The binder covers a largely helical surface of a type II toxin-antitoxin system RelE/ParE family toxin from Bacillota, where hydrophobic side chains lie among charged ones. All structures and binding changes here are computed, and none is confirmed by measurement.

Target: MYDRNVIWSPVVREKLIHFRTERYTPEETLDFISNFIIETEDLLKNRIIGKTYTEEFGKYKGITRVVIKRFRVYYKVIENDVVILAILFPGEK

Starting binder, 70 residues: MLNKDFAKFLEEKKKKKKSLFALQVEKYEKDPEELEKIFKKNSEGLQIIYDMFLKILKEEEEKKKKKKKK

Backbone model:
Amino acid sequence: MYDRNVIWSPVVREKLIHFRTERYTPEETLDFISNFIIETEDLLKNRIIGKTYTEEFGKYKGITRVVIKRFRVYYKVIENDVVILAILFPGEK
Amino acid sequence: MLNKDFAKFLEEKKKKKKSLFALQVEKYEKDPEELEKIFKKNSEGLQIIYDMFLKILKEEEEKKKKKKKK
């Protein structure tokens, strides 16, 4: 009732689970991704969100973009659910 | 499928950050079945973290097997 449900799409879930980098050990990578996931759910669940932009036109109409820990997070609010549809890692494009 | 290594990982996360996540883990740490229910009902993020943790463990075991073959 007071908290939103945060739902991670399968594409995003797979992208996070398989993320690896030469700059971090696997343990450091898990810590990095864990911190991102925890903060994202905390902010989106409790509506503590900074500046956002919601697409007004095109095929992404209604999808909101926000930056969290340098990740670009794309989500849509449907009733009490916040559905995370896509993410971009820091520096990705 | 909570195990001892994942419990240690969660304890370290609690020490570094006190958040809604840490309070939820602390509340249900004693009861693995209750924690699994929370994963399914209230936090898909915890499930992703657990699945990533398991996958990293599997990858490291495969590395050890390849080193031993040589």

The binder's fourth helix lies across the target's Ile17, Leu30, Ile33 and Ile37, with further contacts from its first two helices. Each step mutates the running best, initially this starting design.

## Step 1: Ile48

Suppose Ile48→Leu were introduced into the binder. What would happen to its binding?

Prediction: Probably little change. In helix 4, Ile48 packs against the target's Trp8, Arg13, Leu16, Ile17 and Ile37. Leucine keeps all but Leu16, suggesting that this hydrophobic site accepts either shape. Ile48 stays.

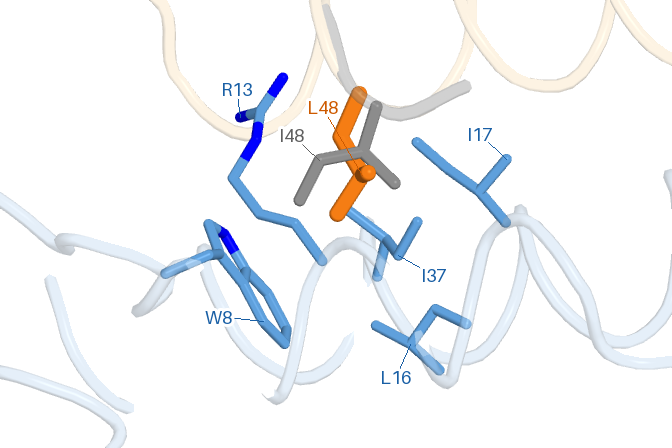
Ile48→Leu beside target Trp8, Arg13, Leu16, Ile17 and Ile37, with the old side chain gray, the new one orange and target residues blue. Only one of the repeated predictions is pictured each time, with dashes for its possible hydrogen bonds; the discussion ignores those that don't recur across predictions.

## Step 2: Leu20

How does Leu20→Asp alter the way the binder recognises the target?

Prediction: Recognition is essentially unchanged. Leu20, in helix 2, only grazes the target's Asp42 and Asn46, and aspartate finds no lasting partner. There seems to be little packing to lose in this pose. Leu20 stays.

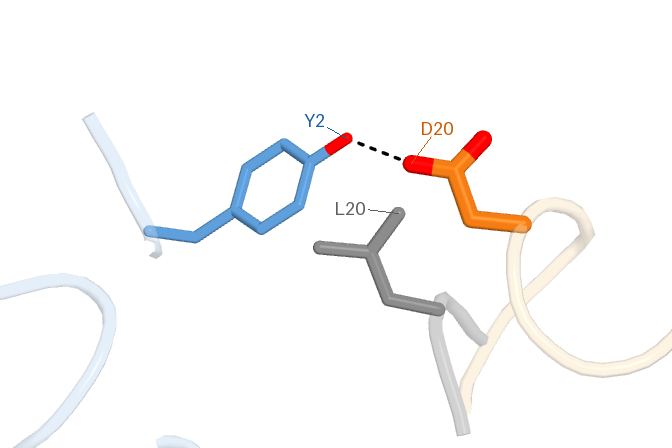
Leu20→Asp with target Tyr2, the old binder overlaid on the new pose.

## Step 3: Gln47 and Ile56

Is the variant with Gln47→Gly and Ile56→Leu worse at binding than the running best?

Prediction: No, it is better, and both mutations carry forward. Both lie in helix 4. Glycine gives up a marginal contact with target Arg13, while Leu56 keeps target Arg20 and trades Pro26 for Leu30. That leucine pairing may help, but neither mutation is tested alone.

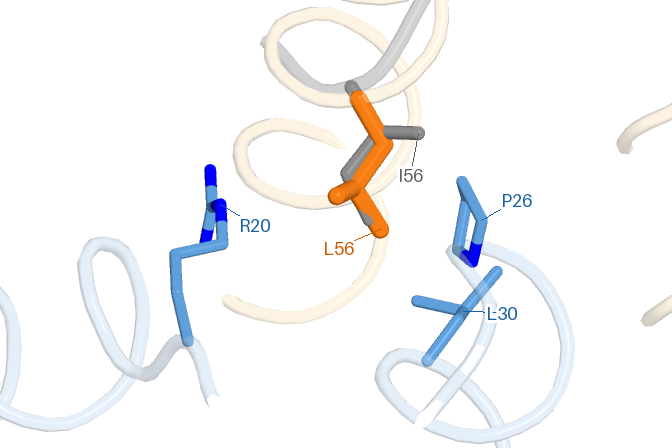
Ile56→Leu with target Arg20, Pro26 and Leu30.

## Step 4: Lys69

Does Lys69→Asn weaken or strengthen binding to the target?

Prediction: Neither; it holds steady. At the far end of helix 4, neither side chain makes a lasting target contact, which probably explains the indifference. Lys69 stays.

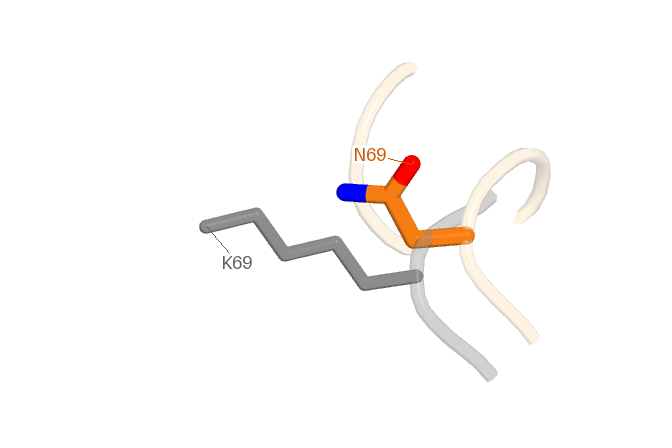
Lys69→Asn, with no target residue near enough to draw.

## Step 5: Gly45

What would happen to binding if Gly45→Pro were introduced?

Prediction: It would likely improve, so Pro45 carries forward. Glycine's backbone hydrogen bond to target Glu41 gives way to proline packing against that residue. Proline often suits the start of a helix and may stiffen helix 4. The pose also shifts: the binder's Phe6 reaches target Ile38 and its Leu20 reaches target Leu30, while its Lys13 loses a salt bridge to target Asp31.

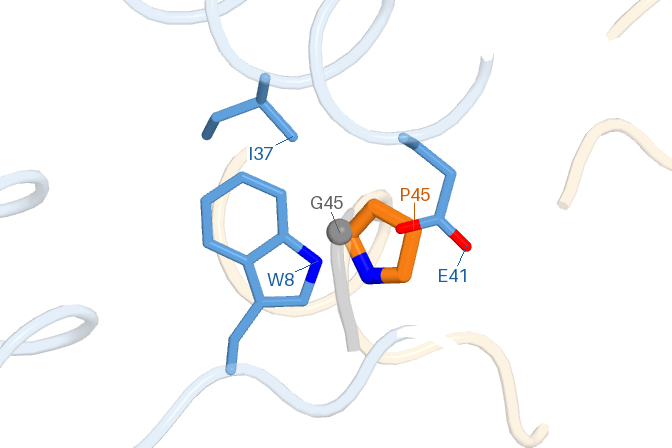
Gly45→Pro with target Trp8, Ile37 and Glu41.

## Step 6: Leu20 and Glu60

How do Leu20→Ile and Glu60→Ala alter recognition of the target?

Prediction: Recognition worsens, and both are dropped. In a shifted pose, residue 20 leaves target Leu30, instead touching Lys45 and making a backbone hydrogen bond to Asp42. In helix 4, the short alanine loses Glu60's contact with target Pro26. Either loss could matter.

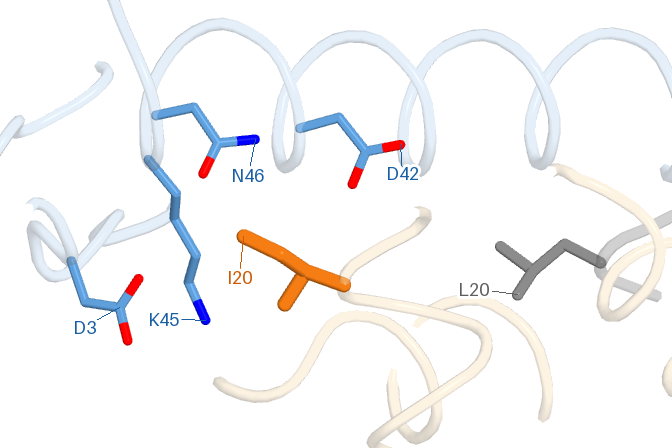
Leu20→Ile with target Asp3, Asp42, Lys45 and Asn46, the old binder overlaid on the new pose.

## Step 7: Lys55

Is the Lys55→Ile variant a poorer binder than the running best?

Prediction: Yes, poorer, so Lys55 stays. From helix 4, lysine lies against target Ile17 and His18. Isoleucine retains only Ile17, and the pose shifts. Lysine's long, flexible chain and charged tip may suit this mixed surface better than a short, branched hydrocarbon.

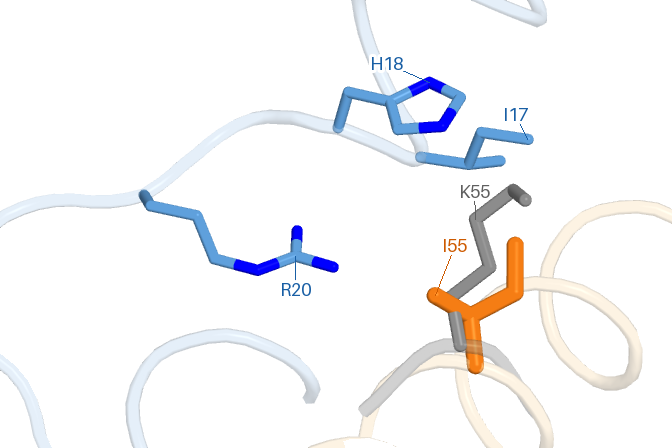
Lys55→Ile with target Ile17, His18 and Arg20.

## Step 8: Gly47 and Ile49

Do Gly47→Trp and Ile49→His together weaken or strengthen binding?

Prediction: They weaken it greatly and are dropped. The complex can no longer be modelled with confidence. Ile49 had packed against target Ser34, Ile37 and Ile38, a mostly hydrophobic patch that may reject polar histidine. Tryptophan also adds bulk where glycine only brushed target Arg13, so the cause is uncertain.

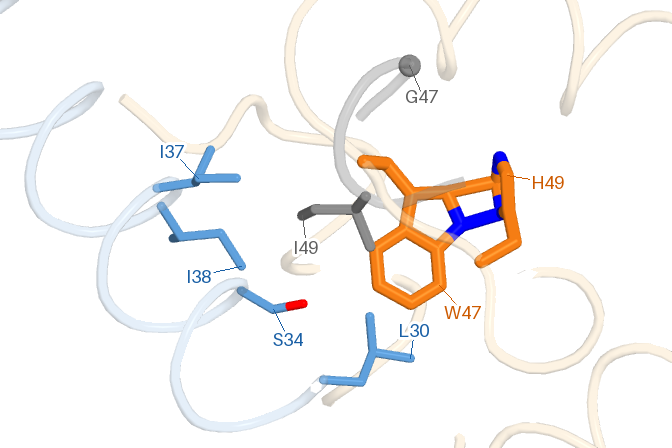
Ile49→His and Gly47→Trp with target Leu30, Ser34, Ile37 and Ile38, the variant overlaid on the earlier pose.

## Step 9: Met52 and Lys55

Suppose the binder carried Met52→Tyr and Lys55→Arg. How would it bind?

Prediction: Probably far more weakly, with no reliable pose, so neither is kept. Met52 sits mid-interface among target Ile17, Thr29, Leu30 and Ile33, where a rigid ring bearing a hydroxyl may not fit. Arginine preserves the charge beside target Ile17 and His18, but could share the blame.

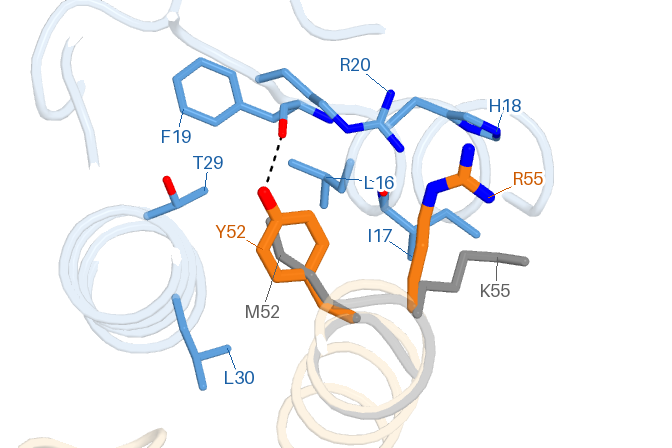
Met52→Tyr and Lys55→Arg with target Leu16, Ile17, His18, Arg20, Thr29 and Leu30.

## Step 10: Met1 and Phe53

How do Met1→Gly and Phe53→Gln affect recognition?

Prediction: Recognition worsens sharply, leaving no trustworthy pose, and both are dropped. The terminal Met1 had rested on target Ile38 and Glu41, while Phe53, in helix 4, only skimmed target Leu30. Both mutations remove hydrophobic bulk. Phe53 might also support the binder's own fold, though its target contact cannot show that.

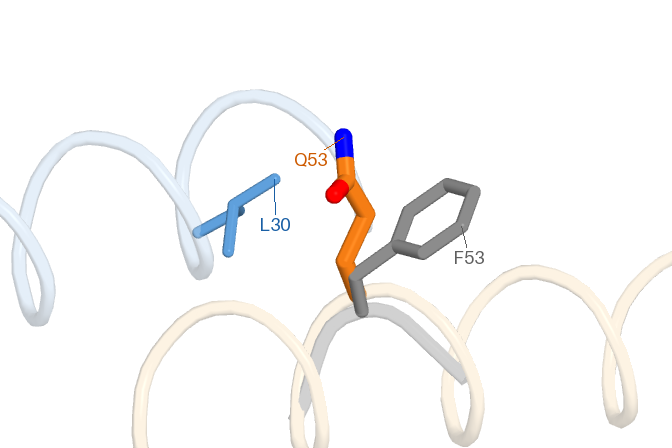
Phe53→Gln with target Leu30.

## Step 11: Ile49 and Lys55

Does the variant with Ile49→Val and Lys55→Trp bind worse than the running best?

Prediction: Yes, worse, and it is set aside. As the pose shifts, the smaller valine keeps target Ser34 and gains Leu30 but loses Ile37 and Ile38. Tryptophan still touches target Ile17 and His18, though without lysine's charge. Thinner packing at 49 is a plausible cause, but the effects cannot be separated.

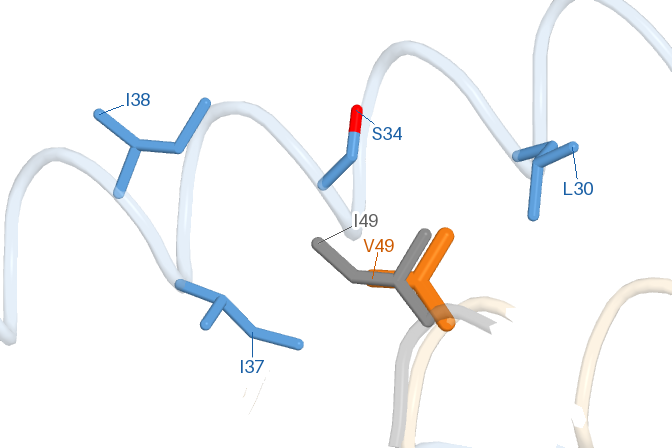
Ile49→Val with target Leu30, Ser34, Ile37 and Ile38.

## Step 12: Leu20 and Phe21

Do Leu20→Met and Phe21→Glu strengthen or weaken binding?

Prediction: They weaken it, and neither is kept. Leu20 had touched target Leu30, and Phe21 had covered target Pro26, Glu27 and Leu30. The pose shifts, and neither replacement holds a steady contact. Glutamate is probably a poor match for a hydrophobic patch bordered by another glutamate.

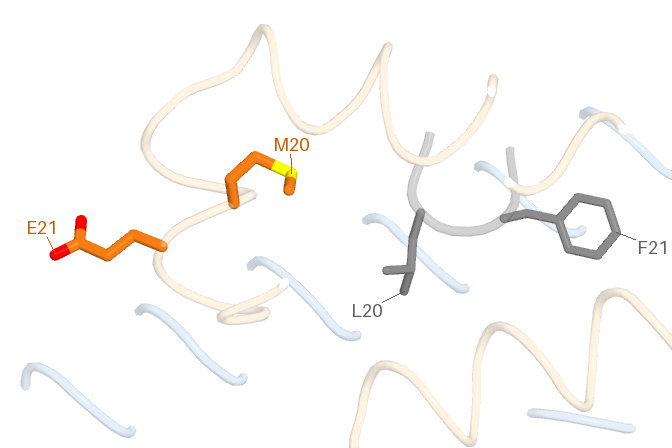
Leu20→Met and Phe21→Glu, the old binder overlaid on the new pose, with no target residue near enough to draw.

## Step 13: Lys41 and Met52

Suppose Lys41→Asp and Met52→Leu were introduced. What would happen to binding?

Prediction: It would likely improve, and both carry forward. The binder's residue 41 sits in a loop, with no steady target contact before or after. Leu52 keeps target Ile17, Leu30 and Ile33 while releasing Thr29, and its compact shape may suit that hydrophobic cluster, though it cannot be credited alone. The pose shifts, restoring the binder's Lys13 salt bridge to target Asp31 and moving its Leu20 onto target Ile38.

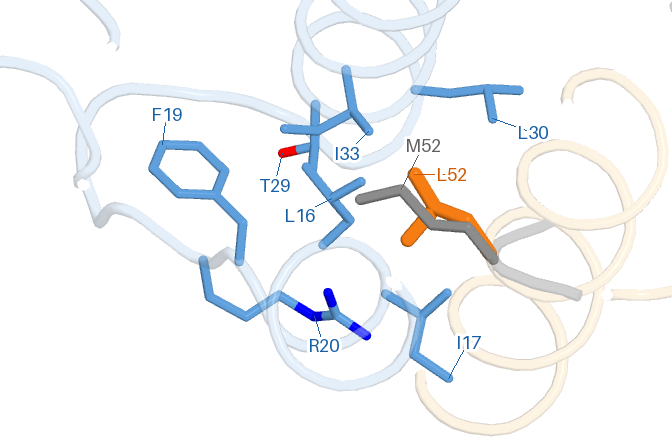
Met52→Leu with target Leu16, Ile17, Thr29, Leu30 and Ile33.

## Step 14: Phe21 and Lys55

How do Phe21→Gln and Lys55→Met change recognition of the target?

Prediction: Recognition worsens, so both are dropped. Glutamine loses Phe21's faint contact with target Ile38, and the binder's Leu20 and Gln24 also leave that residue. Methionine still reaches target Ile17 and His18, but is uncharged. Loosened helix 2 packing or the missing charge could be responsible.

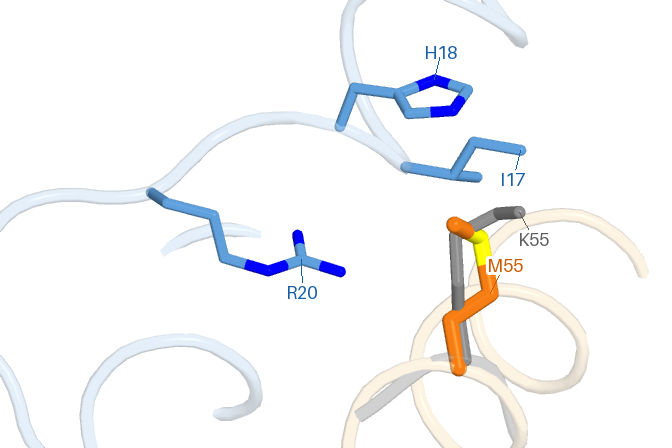
Lys55→Met with target Ile17, His18 and Arg20.

## Step 15: Phe21 and Phe53

Is the variant with Phe21→His and Phe53→Ala worse at binding than the running best?

Prediction: Yes, far worse, and it is discarded. No dependable pose emerges. Phe21 had grazed target Ile38, and Phe53 had packed against target Leu30. As in step 10, losing the ring at 53 accompanies a large decline, suggesting that it matters, although again a second mutation is involved.

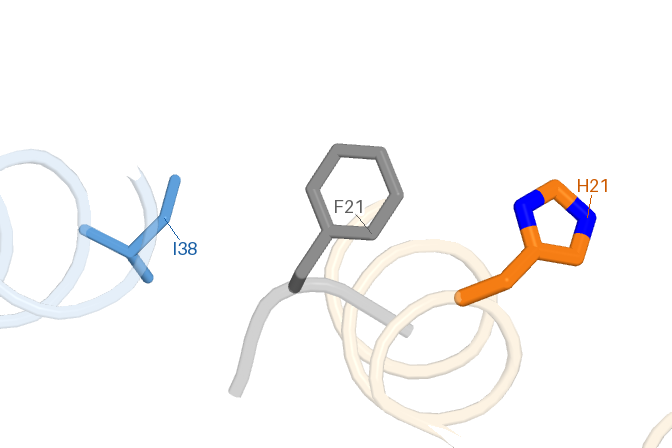
Phe21→His with target Ile38, the variant overlaid on the earlier pose.

## Step 16: Glu29

Does Glu29→Asp weaken or strengthen binding?

Prediction: It weakens it, so Glu29 stays. Neither version of this binder loop residue holds the target, so direct contacts do not explain the result. The binder's Leu20 and Gln24 lose target Ile38, hinting that the loop helps position helix 2.

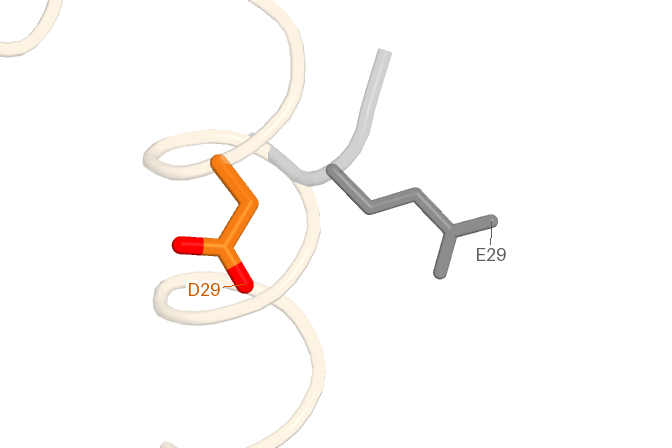
Glu29→Asp, the old binder overlaid on the new pose, with no target residue near enough to draw.

## Step 17: Phe21

If Phe21→Leu were introduced, what would happen to binding?

Prediction: It would likely improve, and Leu21 carries forward. Leucine, like phenylalanine, only brushes target Ile38, but the binder's Phe9 gains target Glu27 and its Leu20 gains target Asn35. The benefit may be indirect, with a smaller side chain that remains hydrophobic letting nearby helices settle.

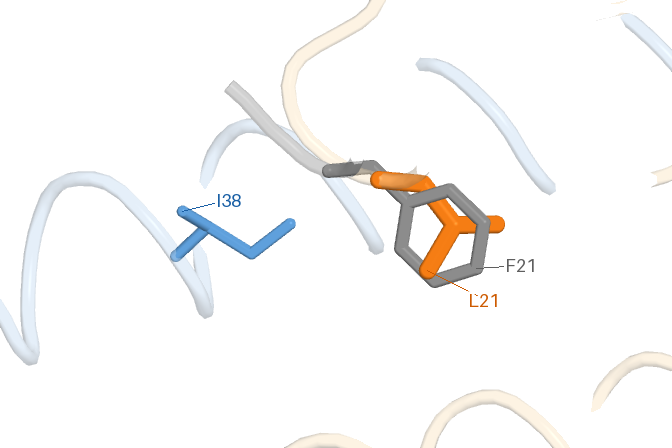
Phe21→Leu with target Ile38.

## Step 18: Glu44 and Gly47

How do Glu44→Pro and Gly47→Gln alter the way the binder recognises the target?

Prediction: Recognition worsens greatly, and both are dropped. Neither position holds the target before or after, so their contacts offer no explanation. The pose shifts, and the binder's Phe9 and Lys13 lose target Glu27. A second proline beside Pro45 may distort the loop entering helix 4, but the glutamine could also contribute.

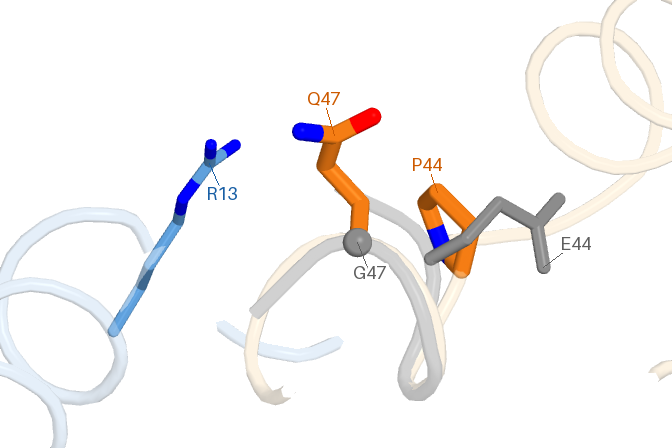
Glu44→Pro and Gly47→Gln with target Arg13.

## What the target wants

The best design comes from step 17 and carries Phe21→Leu, Lys41→Asp, Gly45→Pro, Gln47→Gly, Met52→Leu and Ile56→Leu. It is predicted to bind far better than the start, with a confidently modelled interface.

Final binder: MLNKDFAKFLEEKKKKKKSLLALQVEKYEKDPEELEKIFKDNSEPLGIIYDLFLKLLKEEEEKKKKKKKK

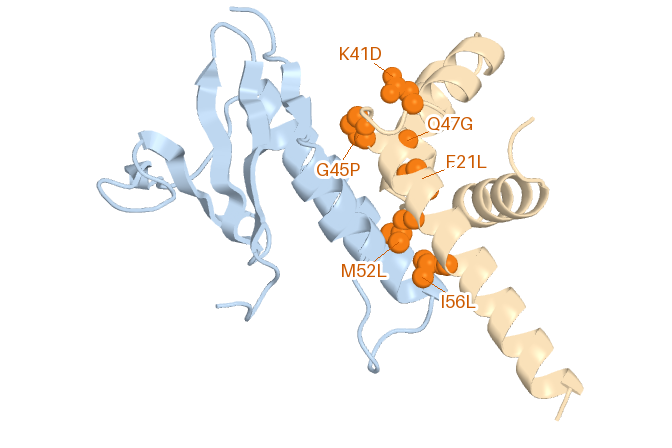
The final complex, target pale blue and binder pale orange, with side chains that differ from the start as orange spheres.

The predictions favor an aliphatic face on the binder's helix 4. Ile48 meets target Trp8, Arg13 and Ile37, and leucine serves about equally. Ile49 covers target Ser34 and Ile38, Leu52 sits among target Ile17, Leu30 and Ile33, and Leu56 spans target Arg20, Pro26, Thr29 and Leu30. Phe53 adds a ring against target Leu30, and Pro45 starts the helix beside target Glu41.

Around that face, the favored design keeps long, charged side chains: Lys55 against target Ile17 and His18, Glu59 paired with target Arg20, and Lys13 paired with target Glu27 and Asp31. The binder's Phe9 adds packing on target Leu30, and its Leu20 and Gln24 on target Ile38, with leucine preferred next door at 21.

The predictions disfavor isoleucine at binder position 55 and aspartate at 29. With less certainty, because these mutations come in pairs, they argue against polar residues at 21, histidine or valine at 49, tyrosine at 52, losing the ring at 53, and proline at 44 or a return to larger side chains at 47.